# Substitutions in an antibody Fv directed at avian cystatin A

Target, avian cystatin A: MVLGNNFSGRPSSEPLHISKKFPATMMTGGLSDPKPATAEVQHLADQVKPQLESRENKTYQTFTAIIYRTQVVAGTNYFIKVQISDEYIHLKIFQALPHENQHPSLTGYQTGKTRDDPLVYF

Starting Fv, with VH and VL each numbered sequentially: VH: EVQLVQSGAEVKKPGSSVKVSCKASGGSIRKYLISWVRQAPGQGLEWMGAILPARDKTNYAQKFQGRVTITADESTSTAYMELSSLRSEDTAVYYCARQRVPEQPLDYWGQGTLVTVSS VL: NFMLTQPHSVSESPGKTVTISCTRSSGSIRYKIVQWYQQRPGSAPTTVIYESSKRPSGVPDRFSGSIDSSSNSASLTISGLKTEDEADYYCQSLDSSAEEAIFGGGTKLTVL

All structures and binding effects described here were predicted from computer models, not measured.

1. The starting Fv served as the first reference. VH E103T replaced a CDR-H3 glutamate that lay against target K92 and T107 and formed a salt bridge with the lysine. The design was predicted to bind more weakly and was set aside. It could not be placed reliably on the target, so loss of the charge pair is only a plausible explanation.

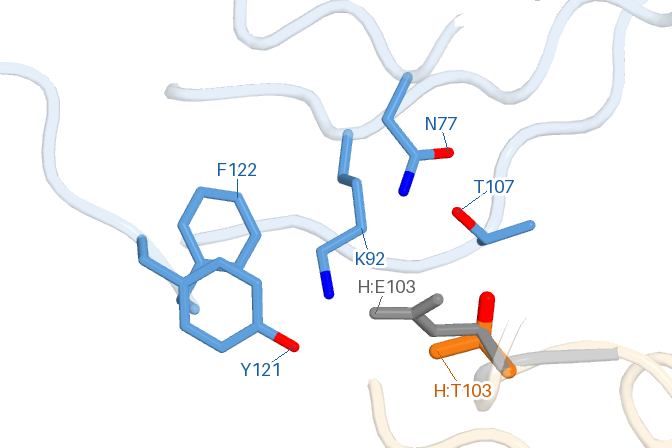
VH E103T overlaid on the reference pose near target K92 and T107, with the old side chain gray, the new one orange and target residues blue. Throughout, dashed lines are the polar contacts of just the one model drawn; the text follows the consensus of the predictions, so the two can differ.

2. VL Y31G removed a CDR-L1 tyrosine that rested on target Y109 and hydrogen-bonded to T111. Predicted to bind much more tightly, this design became the reference. The glycine formed a backbone-to-backbone hydrogen bond with Y109, suggesting that removing the ring let the loop approach that strand. VL R30 now touched target T111 and lay near the like-charged K58, while VL I67 met target R55. Hydrogen bonds from VH K31, VH Y32 and VL R30 to target A74, E100 and R55, respectively, were lost.

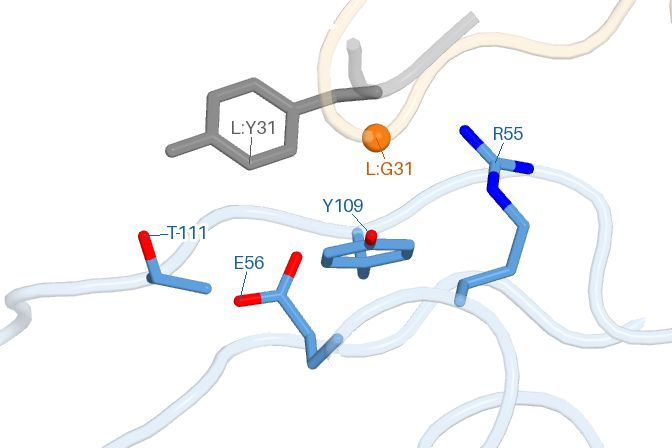
VL Y31G with target R55, E56, Y109 and T111.

3. In CDR-H3, VH R100G removed an arginine that paired with target E100, lay against F94 and hydrogen-bonded to the A74 backbone. The design was expected to bind much more weakly, and the reference stood. No dependable pose emerged, but glycine has no side chain to supply any of these interactions and may also have loosened the loop.

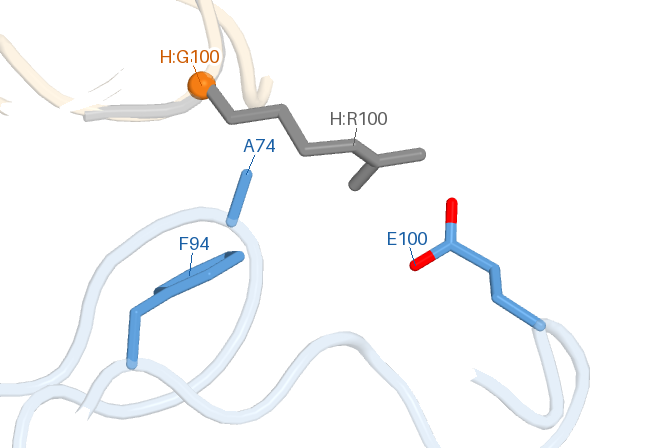
VH R100G overlaid on the reference pose beside target A74, F94 and E100.

4. VH E103G removed the side chain that contacted target T107 and formed the salt bridge with K92. This design was predicted to bind much more weakly and was dropped. Its placement was uncertain; the larger penalty than with threonine may reflect lost packing and added flexibility on top of the lost charge.

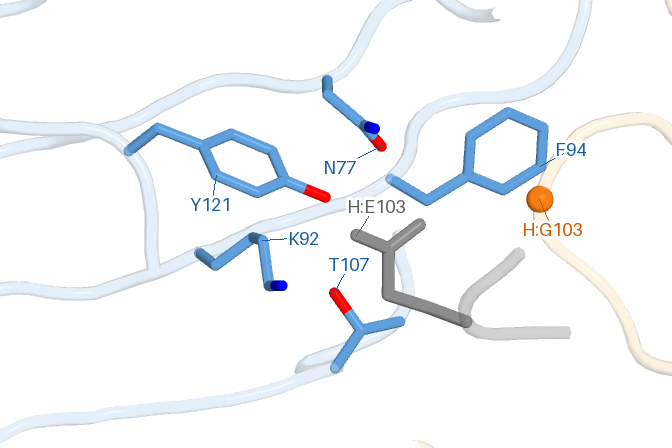
VH E103G overlaid on the reference pose near target K92, F94 and T107.

5. VH K57L exchanged a CDR-H2 lysine that leaned on target M27. In the model the design bound much more weakly, so lysine stayed. Leucine touched target M26 instead, and VH L52 lost M27. VH R55 gave up its hydrogen bonds to the target backbone at M26 and M27, bonding to that of V72 instead. Disruption around M27 probably explained the cost.

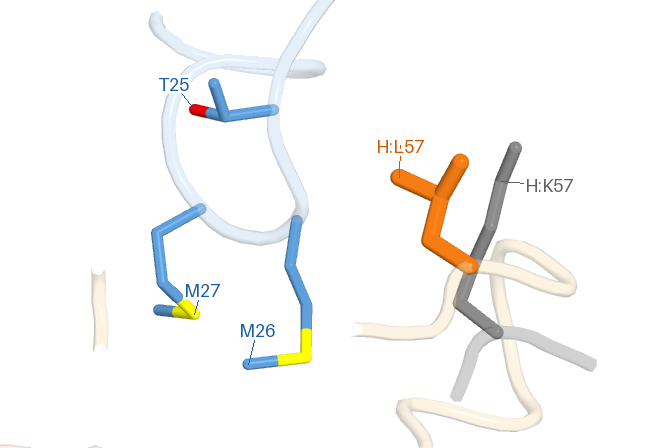
VH K57L with target T25, M26 and M27.

6. VL E99M replaced a CDR-L3 glutamate that contacted target M26 and M27 and hydrogen-bonded to the M27 and T28 backbone and the T28 side chain. Computed to bind more weakly, the design was not retained. The pose shifted, with methionine against target A24 and Y121. VH E103 gained a hydrogen bond to Y121, but VH R55 lost its bonds to M26 and M27. Without the carboxylate, this target loop apparently lacked an anchor.

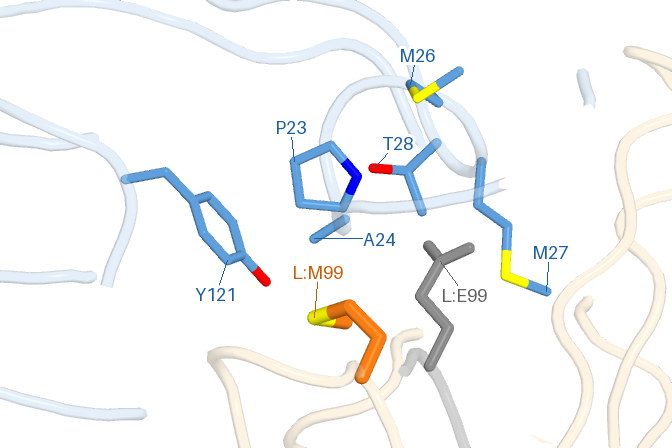
VL E99M with target A24, M26, M27, T28 and Y121.

7. VH K31N changed a CDR-H1 lysine that rested on target A74. The design was predicted to bind more tightly and became the reference. Asparagine only grazed A74, which lost its contact with VH Y32 and gained packing from VH R100. The arginine may have settled more favorably, although these small changes did not clearly explain the gain.

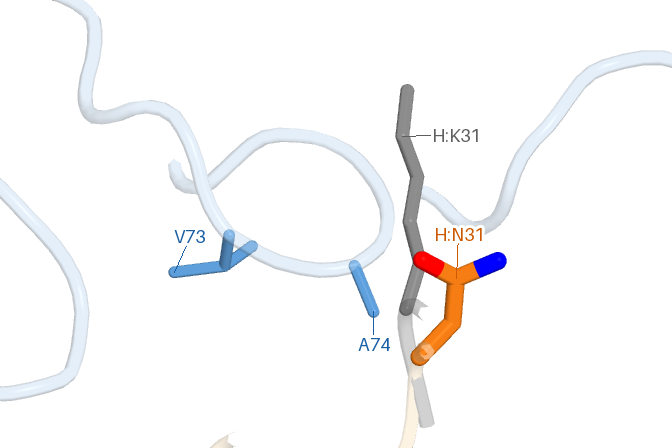
VH K31N with target V73 and A74.

8. VH L33I moved the branch point of a CDR-H1 side chain that touched target M27. The design was expected to bind about as tightly as the reference, which kept its leucine. Isoleucine also touched M27, suggesting that either aliphatic shape suited the flexible methionine.

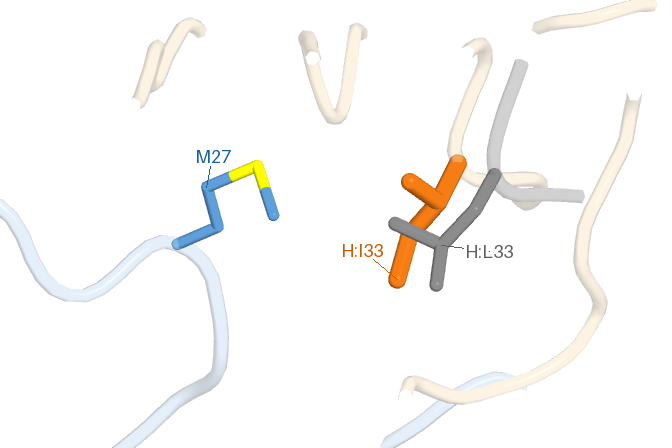
VH L33I with target M27.

9. VH K57Y put an aromatic ring in place of the lysine beside target M27. The prediction was that it would bind more weakly, and the reference was unchanged. Tyrosine reached both M26 and M27, but the pose moved, and VH L33, A50 and L52 all parted from M27. As with leucine, contact with M26 seemed to come at the expense of the pocket around M27.

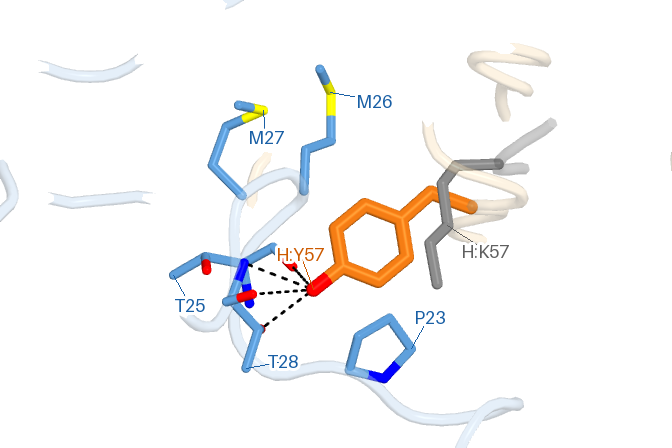
VH K57Y with target P23, T25, M26, M27 and T28.

10. In CDR-L3, VL S96M enlarged a serine that touched target Y121 and hydrogen-bonded to it through its own backbone. Modelled as binding much more weakly, this design went no further. Methionine lay against target Y121 and F122, but the backbone bond disappeared, as did the bonds from VL E99 to target T28. The added hydrophobic contact probably could not repay these polar losses.

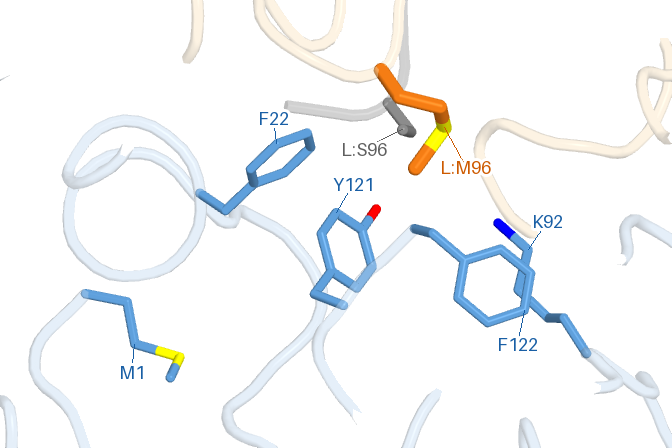
VL S96M with target K92, Y121 and F122.

11. VH A54R lengthened a CDR-H2 residue that had no consistent contact with the target. The design was predicted to bind more tightly and was adopted as the reference. Arginine hydrogen-bonded to the backbone of target V72, and this extra reach was the likely benefit. Elsewhere, VL R30 gained a hydrogen bond to target T111, while VL S96 lost its packing against target Y121.

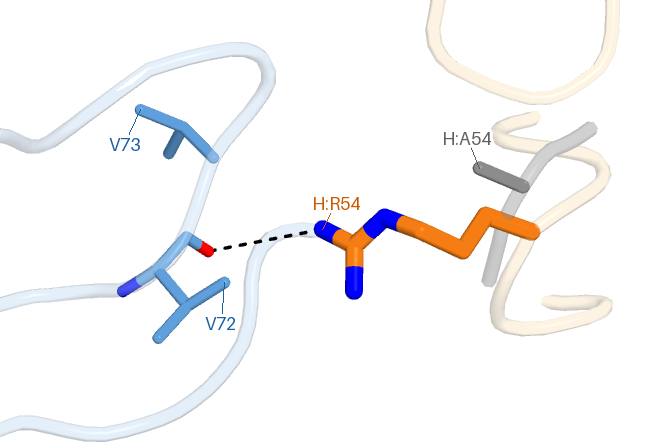
VH A54R with target V72 and V73.

12. VL E99D shortened the acidic side chain that engaged target M26, M27 and T28. The design was computed to bind more weakly, and glutamate was kept. Aspartate still touched M27 and bonded to its backbone, and it added packing and a hydrogen bond with target Y121. However, it missed M26 and T28, and VH A50 lost M27. Together with the methionine design, this suggested that length mattered as well as charge.

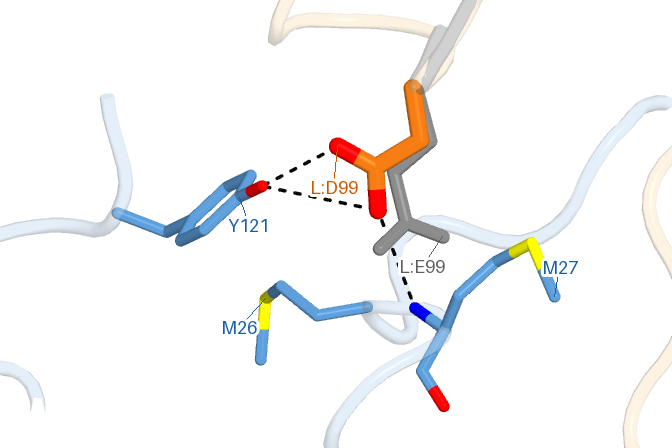
VL E99D with target M26, M27 and Y121, the reference overlaid on the new pose.

13. VH E103M substituted a neutral side chain of similar length for the glutamate that lay on target T107 and paired with K92. Predicted to bind much more weakly, it was not carried forward. Methionine still touched both residues but formed no salt bridge, and VL R30 lost its hydrogen bond to target T111. With local packing preserved, the missing charge was the likeliest cause, consistent with the threonine and glycine designs.

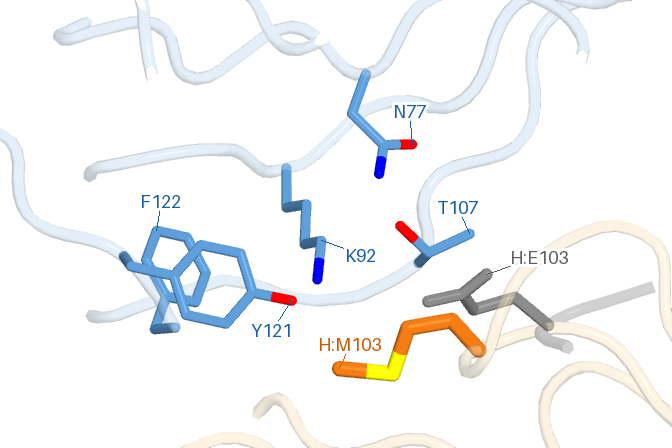
VH E103M with target N77, K92, T107 and Y121.

14. VH K57L was next made in the reference carrying VH N31 and R54, where the lysine still contacted target M27. The design was again expected to bind much more weakly and was discarded. Leucine turned to M26 and the pose shifted. VH A50 and N59 lost M27, although VH P102 gained it, and VH R55 traded packing on target T28 for a bond to the G29 backbone. Rearrangement around M27 once more appeared responsible.

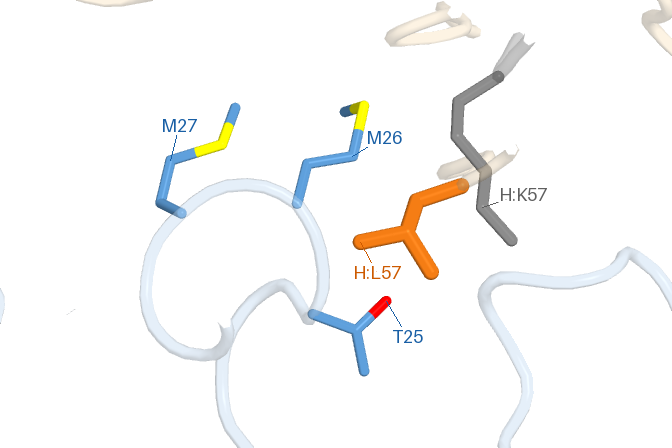
VH K57L beside target T25, M26 and M27.

15. VL R30P replaced a CDR-L1 arginine that formed a salt bridge with target E56, sat near K58, and both touched and hydrogen-bonded to T111. By prediction the design bound much more weakly, leaving the reference in place. The backbone at the proline bonded to target R55 and Y109, but the side-chain interactions vanished. Their loss presumably outweighed any relief from repulsion by K58.

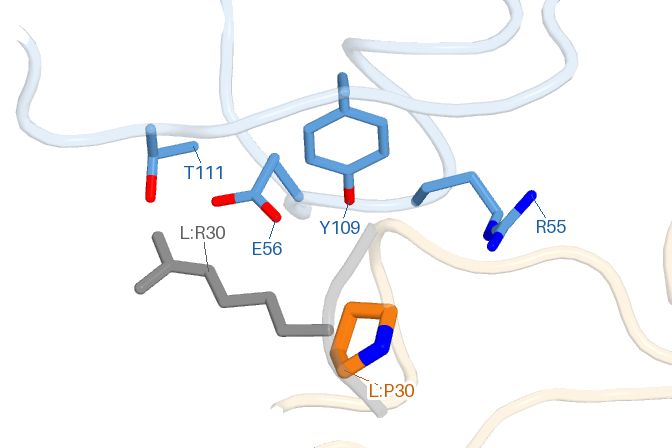
VL R30P with target R55, E56, Y109 and T111.

16. VL I33Y introduced a ring where a CDR-L1 isoleucine rested on target T107. The design was predicted to bind much more weakly and was not kept. Tyrosine touched target R55, L106, T107 and G108 and bonded to the L106 backbone, while VL R30 lost its bond to target T111. Crowding of the loop was possible, but the contacts alone did not explain so large a penalty.

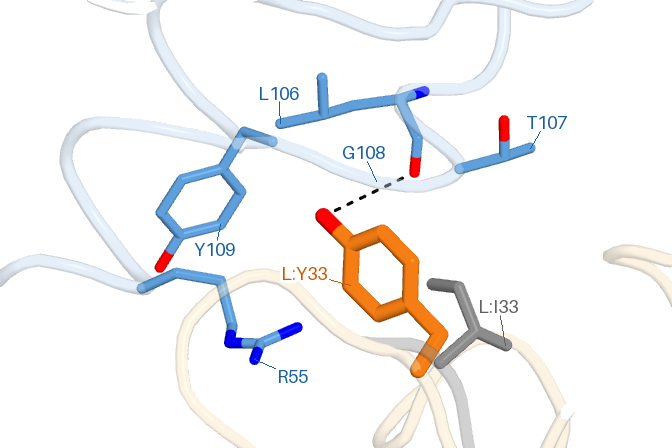
VL I33Y with target R55, L106, T107 and G108.

The best design overall was design 11, which combined VL Y31G, VH K31N and VH A54R. Its interface was modelled with confidence, and it was predicted to bind much more tightly than the starting Fv.

Final Fv: VH: EVQLVQSGAEVKKPGSSVKVSCKASGGSIRNYLISWVRQAPGQGLEWMGAILPRRDKTNYAQKFQGRVTITADESTSTAYMELSSLRSEDTAVYYCARQRVPEQPLDYWGQGTLVTVSS VL: NFMLTQPHSVSESPGKTVTISCTRSSGSIRGKIVQWYQQRPGSAPTTVIYESSKRPSGVPDRFSGSIDSSSNSASLTISGLKTEDEADYYCQSLDSSAEEAIFGGGTKLTVL

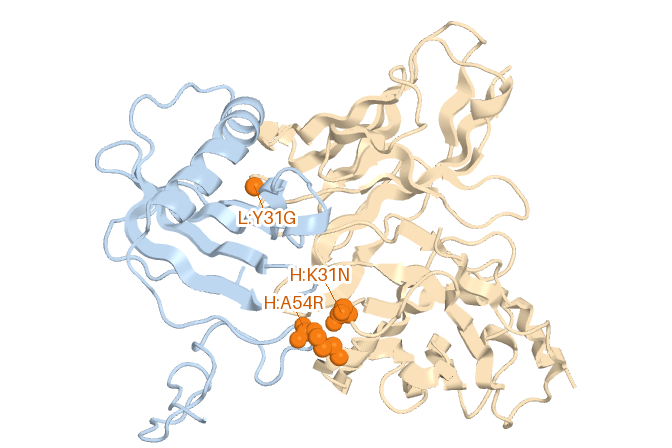
The final complex, with the target pale blue, the binder pale orange and side chains that differ from the start as orange spheres.

The predictions favored a binder that enclosed target M27 and hydrogen-bonded to the loop carrying it. VH L33, A50, L52, K57 and N59 formed the enclosure, with isoleucine tolerated at position 33 and lysine preferred to leucine or tyrosine at 57. Long polar side chains, VH R55 and VL E99, held the loop's backbone, and glutamate served better than the shorter aspartate.

They also favored complementary charges: VH R100 opposite target E100, VH E103 opposite target K92, and VL R30 opposite target E56. Compact hydrophobic residues sat alongside, with VH V101 on target V73 and F94 and VL I33 on target T107. The target backbone offered further holds, reached by glycine at VL 31 for Y109 and by arginine at VH 54 for V72. Asparagine was preferred to lysine at VH 31, for less clear reasons.

By these predictions, the substitutions to avoid were those that removed a salt bridge, disturbed the M27 pocket, or added bulk at VL 33 or VL 96. A larger side chain could touch more of the target yet lower the predicted affinity, probably in part by costing its neighbors their interactions.